# Substitutions in a nanobody against a Clostridium DUF1659 protein

The target was a DUF1659 domain-containing protein from Clostridium.

Target sequence: MAVTKSIETASLSIEVQSGTDKAGLPVYTKKTFSSVKTDAAAQNVYDVAEAIKGVMEAKTRDYFINESSSLVNA

Starting nanobody, numbered sequentially along the chain: EVQLLESGGGLVQPGGSLRLSCAASGFTSSFFFSSWVRQAPGKGPEWVSAIEDDGGDTDYADSVKGRFTISRDNSKNTLYLQMNSLRAEDTAVYYCRKISLRDYKPTYYRGQGTLVTVSS

This is the structural model for those sequences.
């Protein structure tokens, strides 16, 4: 009997420049997409993030995979 | 073949309003992500607004927040940009950009743009 971690959901977040603050520094807004498969390879998710950036023609900072996992004792 | 056609541009006085449309034709599946990008004469492209087609979540550049509203009508397969309180600096060619995904491979869709001129 062992406790395991099981990924239940995954999403992609991209930090997109939405403007500048009063000091003129870039302001980034985190945009999250919920259509990422839990078994998706990181390179595939990165390629999707690059595509979204390209279509927005926006300045971006970091990309994230957000995962939520259950703990199961089976 | 999928085609995007922007429309609704024109000449408008400062403080005026326009609604841009981006109609998609020949499309048999849903888009994943859509955005409006603009390019003023002599400047690089500037992101304006985006909408996630699946959740309806929207986002805006700070320069247009509170004045512009992105929306879509899936029954007409059309993306909209409502532009209010227009200013001279909003003068640009506005482009609709979309992607769809199949097996993590994006397909890009780009229109030819519609010109918005804000001038007294």
């Amino acid at each position: 009997m062992a406790v395991t971690k099981s990924i239940e959901t995954a999403s992609l977040s991209i930090e997109v420049q939405s403007g500048t603050d009063k000091a003129g520094l870039p302001v980034y807004t985190k945009k999250t997409f919920s259509s990422v498969k839990t078994d998706a390879a990181a390179q595939n998710v990165y390629d999707v993030a690059e595509a979204i950036k390209g279509v927005m023609e926006a300045k971006t900072r970091d990309y994230f995979i957000n995962e939520s996992s259950s703990l199961v004792n089976a | 073949e999928v085609q995007l056609l922007e429309s609704g541009g024109g000449l408008v006085q400062p403080g005026g309003s326009l609604r841009l449309s981006c109609a998609a034709s020949g499309f048999t599946s849903s888009f994943f992500f859509s955005s409006w990008v603009r390019q003023a004469p002599g400047k690089g492209p500037e992101w304006v607004s985006a909408i996630e087609d699946d959740g309806g979540d929207t986002d805006y550049a700070d320069s247009v927040k509170g004045r512009f509203t992105i929306s879509r009508d899936n029954s007409k397969n059309t993306l909209y940009l409502q532009m209010n309180s227009l200013r001279a600096e909003d003068t640009a060619v506005y482009y609709c950009r979309k992607i769809s995904l199949r097996d993590y491979k994006p397909t890009y869709y780009r229109g030819q743009g519609t010109l918005v001129t804000v001038s007294s």

All structures and effects on binding were computed with a model rather than measured.

## F33R

F33R, in CDR1, was predicted to be deleterious. The binder's Phe33 had rested against target Phe33, Ile52 and Met56. The variant could not be placed reliably, but a charged arginine probably suited this nonpolar patch poorly. The starting design was kept.

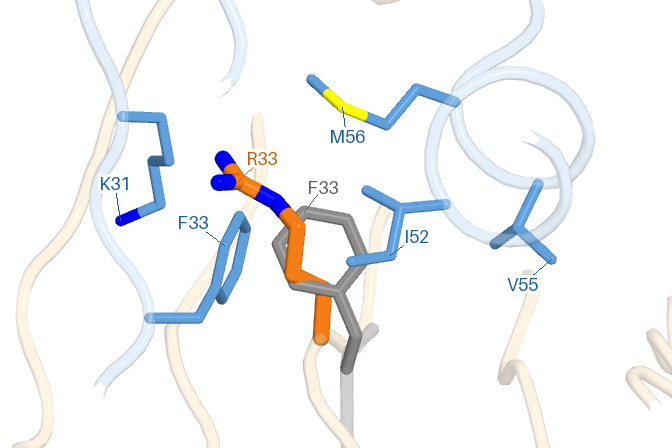
F33R overlaid on the earlier pose, with the old side chain gray, the new one orange and target residues, including Phe33, Ile52 and Met56, blue. Only one of the repeated predictions is pictured each time, with dashes for its possible hydrogen bonds; a bond that most other predictions lack is treated as absent in the text.

## F33E+Y104G

F33E+Y104G came out behind the starting design in the prediction. In CDR3, Tyr104 had hydrogen-bonded to the backbone of target Lys37 and lain against Ala40, Asn44 and Val48. No dependable structure emerged, and losing either aromatic ring could have been responsible.

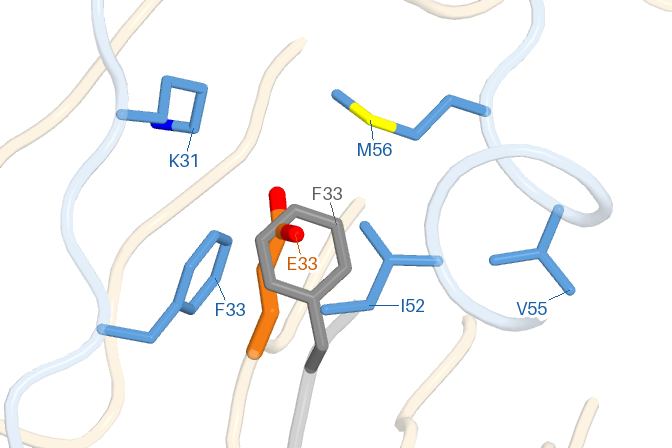
F33E beside target Phe33, Ile52 and Met56.

## D57L+I99R

With D57L+I99R, the modelled interaction got weaker. Asp57 in CDR2 had no consistent partner, whereas Ile99 in CDR3 had covered the target's helical residues Ala51, Ile52 and Val55. A charge on that hydrophobic face was the likelier problem, although the new arrangement was uncertain.

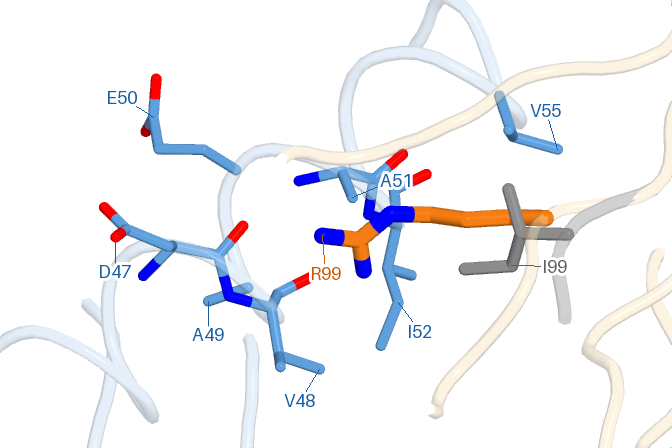
I99R overlaid on the earlier pose, near target Ala51, Ile52 and Val55.

## F32L+Y108L

F32L+Y108L was predicted to be roughly neutral and was not adopted. In CDR1, Leu32 kept contact with target Val48 but lost Ile52; in CDR3, Leu108 kept target Val55 but lost Ala51. The binder's Pro106 gained target Asp47 and Val48, perhaps offsetting these losses. Neither ring appeared essential.

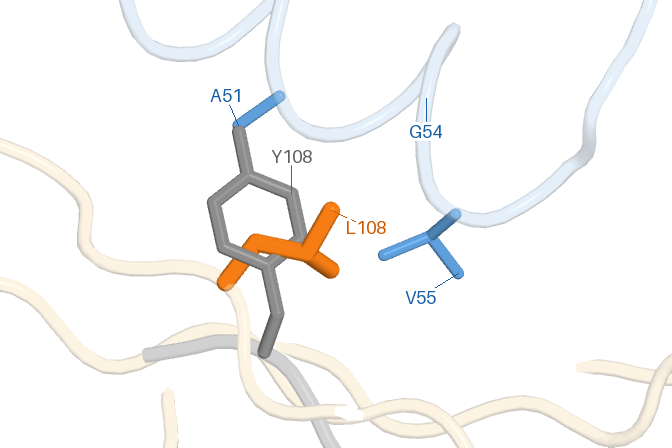
Y108L beside target Ala51, Gly54 and Val55.

## L101Y+Y104S

The CDR3 variant L101Y+Y104S was a poorer predicted binder than the start. Both original residues had touched target Val48. The model settled on no clear pose, but serine was probably too short to replace Tyr104, and a tyrosine at 101 did not rescue the pair.

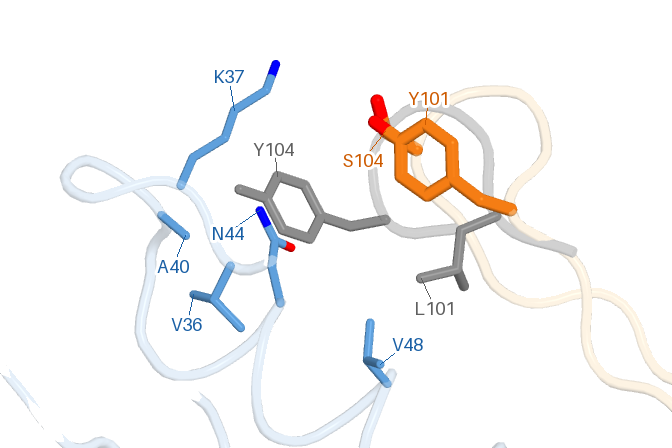
L101Y+Y104S overlaid on the earlier pose, near target Lys37, Ala40, Asn44 and Val48.

## F32I+D54I

F32I+D54I came out ahead in the prediction and became the best design so far. Where Phe32 had leaned on target Val48 and Ile52, Ile32 only grazed target Ser35 and Val48. Position 54 in CDR2 exchanged a faint contact with target Ser35 for one with Ser34.

These local contacts did not explain the gain, which may have come from a resettling of the interface. Binder Tyr104 gained a hydrogen bond to target Asp39, while binder Arg97 and Pro106 gained packing against target Glu57 and Asp47, respectively. Binder Val37 and Leu101 lost packing.

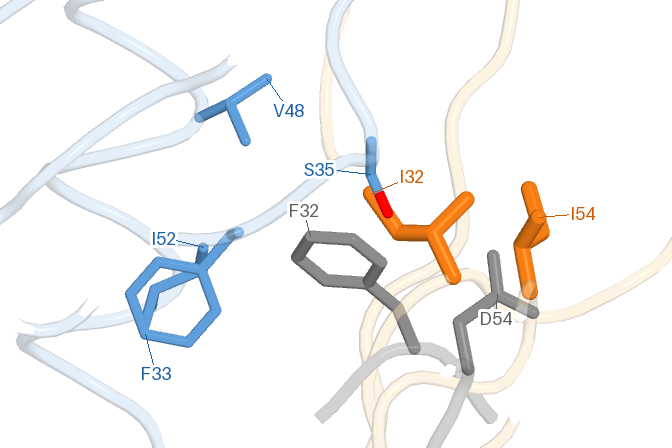
F32I+D54I with target Phe33, Ser35, Val48 and Ile52.

## E52I+R97A

By the model, E52I+R97A was less likely to bind than the best design so far. Glu52 in CDR2 had touched target Phe33 and hydrogen-bonded to Ser34, while Arg97 in CDR3 had formed a salt bridge with target Glu57. Neither replacement could make those polar bonds, but the pose was unresolved and the two effects could not be separated.

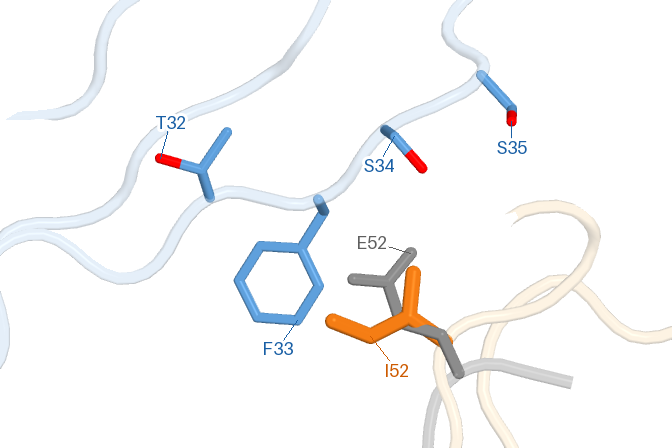
E52I beside target Phe33, Ser34 and Ser35.

## E52S+K105S

E52S+K105S fell far behind in the prediction and gave no trustworthy structure. Lys105 in CDR3 had made no regular contact, so suspicion fell on position 52, where serine offered less reach and surface toward target Phe33 and Ser34.

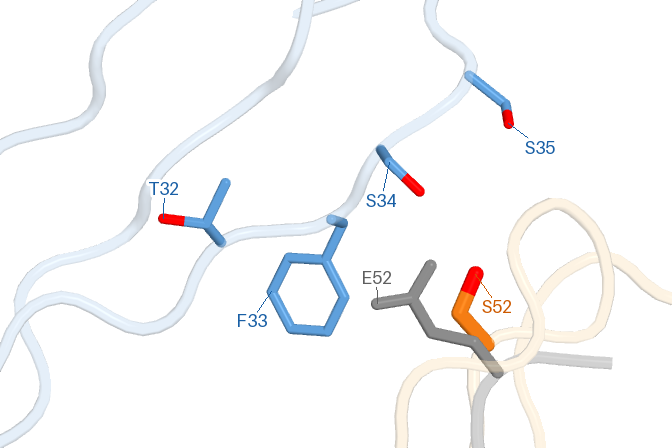
E52S beside target Phe33, Ser34 and Ser35.

## S35E+R97T

S35E+R97T was predicted to be strongly deleterious. The binder's Ser35, in CDR1, had only brushed target Val55. The pair put an acid near that nonpolar residue and removed the positive partner of target Glu57. Either was a plausible cost, though the new contacts could not be established.

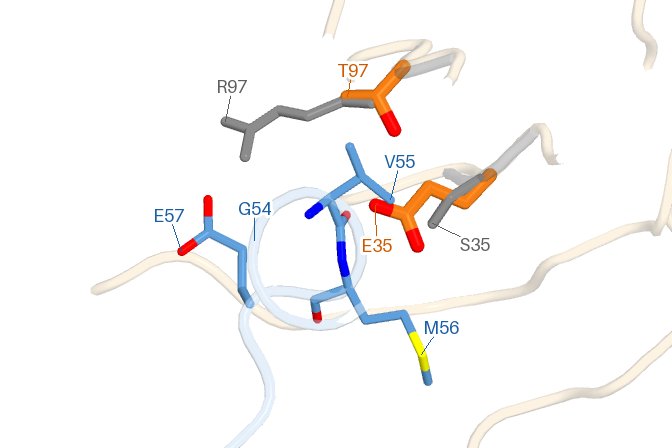
S35E+R97T overlaid on the earlier pose, near target Val55, Met56 and Glu57.

## E52K+I99V

The modelled interaction got much weaker with E52K+I99V. Lysine reversed the charge of the residue that had bonded to target Ser34, and valine shortened the side chain covering target Ala51, Ile52 and Val55. With two substitutions and no reliable pose, the cause remained open.

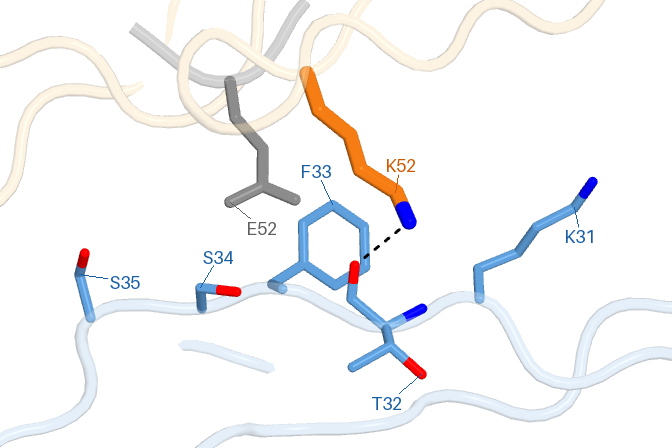
E52K beside target Lys31, Phe33 and Ser34.

## F33E+P106V

F33E+P106V made a much poorer predicted binder, with no well-defined placement. Glutamate again introduced charge at the hydrophobic patch around target Phe33 and Met56. Replacing Pro106, which had sat against target Asp47, Val48 and Ala51, may also have loosened CDR3, since proline restricts the backbone.

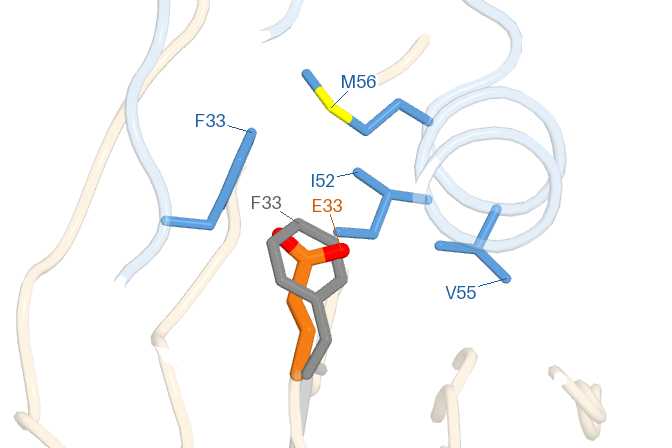
F33E overlaid on the earlier pose, near target Phe33, Ile52, Val55 and Met56.

## E52I+I54S

The prediction put E52I+I54S behind the best design so far, still F32I+D54I. The pair removed the carboxylate that had bonded to target Ser34, along with an isoleucine that had skimmed the same residue. The resulting structure was too uncertain to show which mattered.

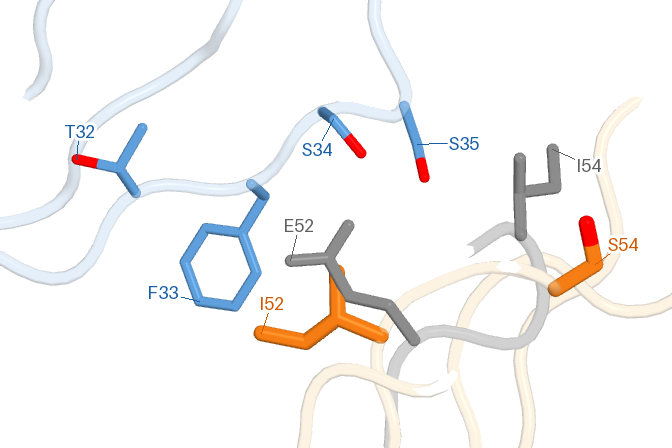
E52I+I54S overlaid on the earlier pose, near target Phe33, Ser34 and Ser35.

## D59W+Y108T

D59W+Y108T was predicted to be beneficial and was carried forward with F32I+D54I. In CDR2, the salt bridge from Asp59 to target Lys31 gave way to tryptophan packing against target Lys31 and Phe33. A broad indole ring can cover both a lysine's hydrocarbon stem and an aromatic neighbour.

Thr108 settled against target Val55, whereas Tyr108 had by then only grazed target Gly54. Framework Val37 also regained target Met56. Better nonpolar packing was a reasonable explanation, but neither substitution could be credited alone.

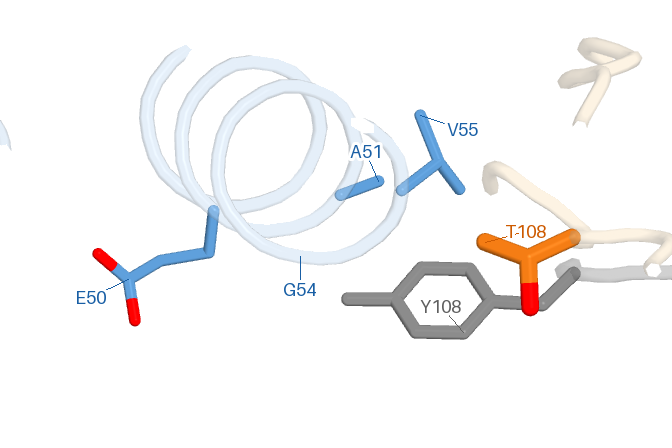
Y108T beside target Ala51, Gly54 and Val55.

## F33M+I99Y

F33M+I99Y was far less likely to bind, by the model. Binder Phe33 and Ile99 had both pressed on target Ile52 and Val55. No convincing pose was found, but because both replacements were largely hydrophobic, the result suggested that shape mattered here as well as polarity.

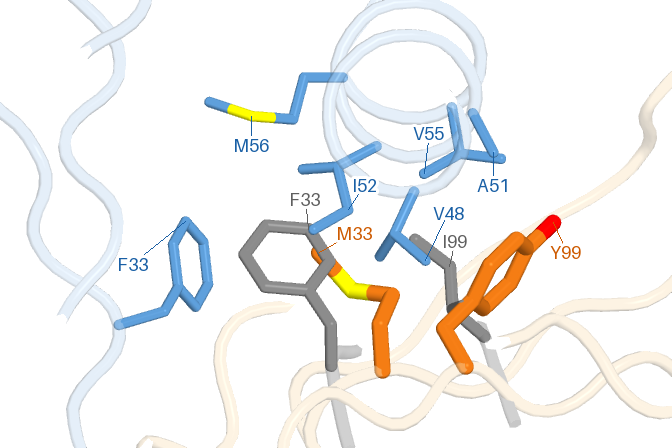
F33M+I99Y with target Phe33, Ala51, Ile52, Val55 and Met56.

## E52S+T108Y

E52S+T108Y came out far behind in the prediction. Ser52 still touched target Phe33 but lacked the glutamate's hydrogen bonds to target Ser34 and Ser35. Tyr108 reached target Ala51 as well as Val55, yet binder Ile32, Arg97 and Tyr104 each lost some packing. Serine may have surrendered polar bonds without offering nonpolar surface in return, although the tyrosine could also have contributed.

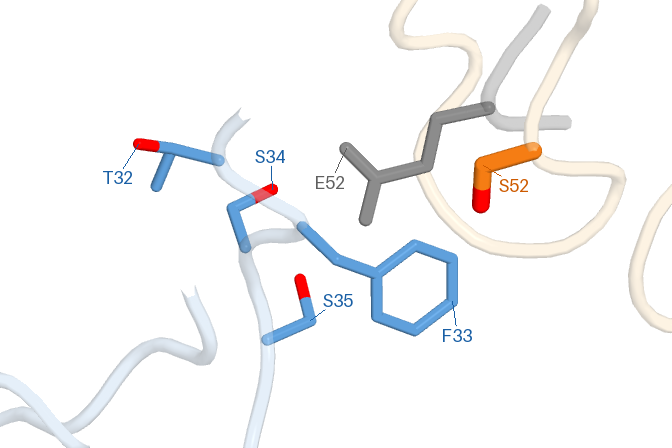
E52S with target Thr32, Phe33, Ser34 and Ser35.

## F33E+R97A

F33E+R97A weakened the modelled interaction. Glu33 retained target Phe33 but lost Ile52, Val55 and Met56, and Ala97 retained target Val55 but lost the salt bridge to Glu57. The binder's Arg110 picked up contacts with target Val55 and Glu57, apparently without making up the difference.

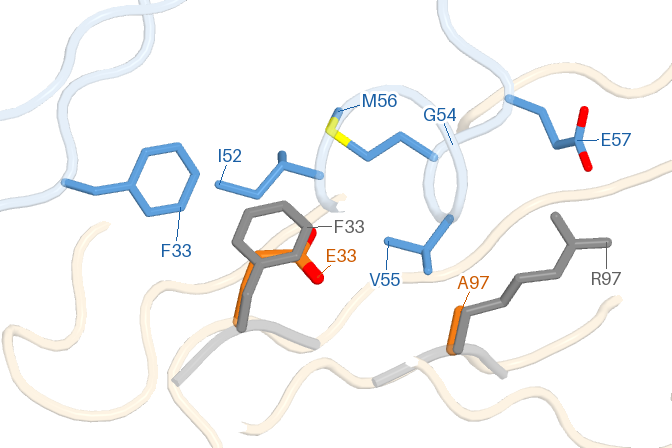
F33E+R97A with target Phe33, Ile52, Val55, Met56 and Glu57.

## I99G+L101F

I99G+L101F was a much poorer predicted binder. Gly99 kept only a glancing contact with target Val55. Phe101 took over target Ala51 and Ile52, whereas Leu101 had merely skimmed target Ser35 and Val48. Covering the helix from another position seemed a poor replacement for Ile99, and glycine may also have made the loop more flexible.

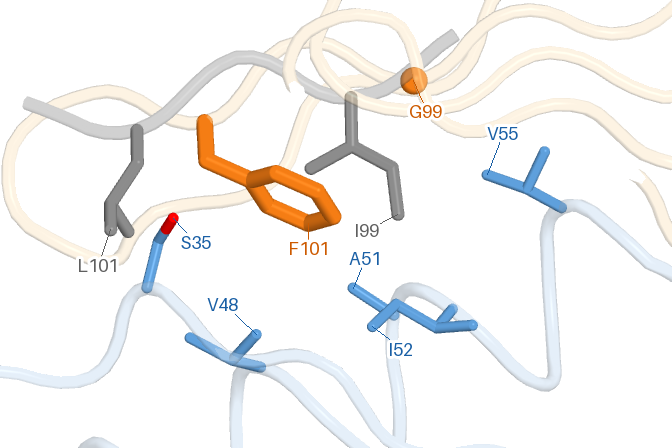
I99G+L101F with target Val48, Ala51, Ile52 and Val55.

## S35D+Y104S

The model predicted S35D+Y104S to be highly deleterious. Tyr104 had lain against target Lys37, Asp39, Ala40 and Asn44 and hydrogen-bonded to Asp39, a span that serine could hardly match. Aspartate also brought charge near target Val55 and Met56. No firm pose was available to support either explanation.

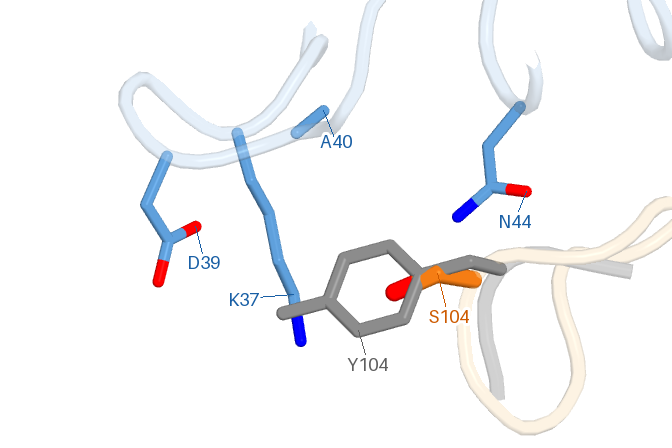
Y104S beside target Lys37, Asp39, Ala40 and Asn44.

## E52I

With E52I alone, the modelled interaction got stronger, and the substitution was kept. The binder's Ile52 stayed against target Phe33 while giving up the hydrogen bonds to target Ser34 and Ser35. Binder Ile32 moved onto target Phe33, and binder Trp59 shifted from that ring to target Ile52 and Met56.

The hydrogen bonds were therefore dispensable here, plausibly because isoleucine, unlike serine or lysine, supplied uncharged bulk to a hydrophobic cluster. E52I had earlier come out behind when paired with R97A or I54S. Those partners, or the absence of Trp59 and Thr108 at the time, could account for the difference.

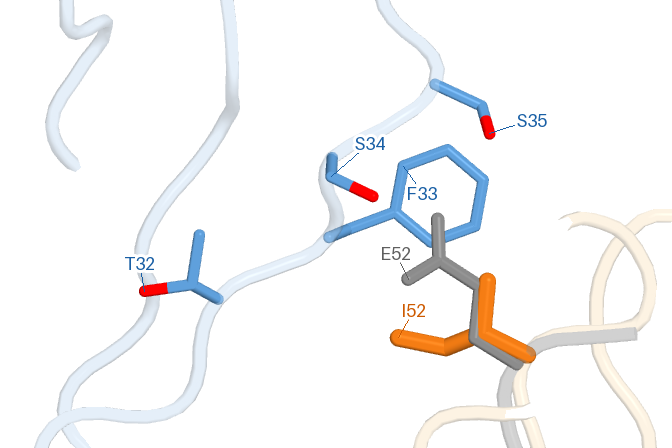
E52I with target Thr32, Phe33, Ser34 and Ser35.

## F32I+E52I+D54I+D59W+Y108T

The best design overall combined these five substitutions. It came out far ahead of the start in the prediction, and its interface was modelled with moderate confidence.

Final sequence: EVQLLESGGGLVQPGGSLRLSCAASGFTSSFIFSSWVRQAPGKGPEWVSAIIDIGGDTWYADSVKGRFTISRDNSKNTLYLQMNSLRAEDTAVYYCRKISLRDYKPTTYRGQGTLVTVSS

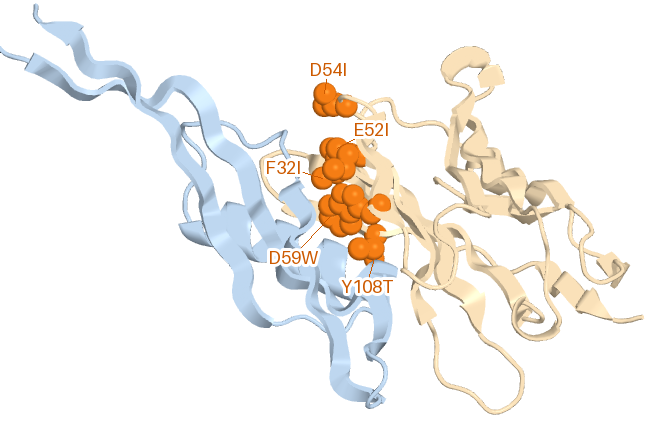
The final complex, with the target pale blue, the binder pale orange and the side chains that differ from the start as orange spheres.

## What this target wants from a binder

The predictions favored close nonpolar coverage of target Phe33 and the helical face formed by Ala51, Ile52, Val55 and Met56. On the binder, this meant an aromatic Phe33 and a branched Ile99, flanked by a positive Arg97 for target Glu57 and by Tyr104, whose ring and hydroxyl suited the target loop around Asp39. Of these four, only Phe33 was substituted alone. Framework Val37, Pro45, Trp47 and Asp62 also met the target but were never varied.

Around that core, the model favored isoleucine at binder position 52, at least with Trp59 and Thr108 present. Ile32 with Ile54, and Trp59 with Thr108, were supported only as pairs. It disfavored variants that put charge at binder positions 33, 35 or 99, placed serine or lysine at 52, reshaped Ile99, removed Arg97 or cut Tyr104 down to a small residue.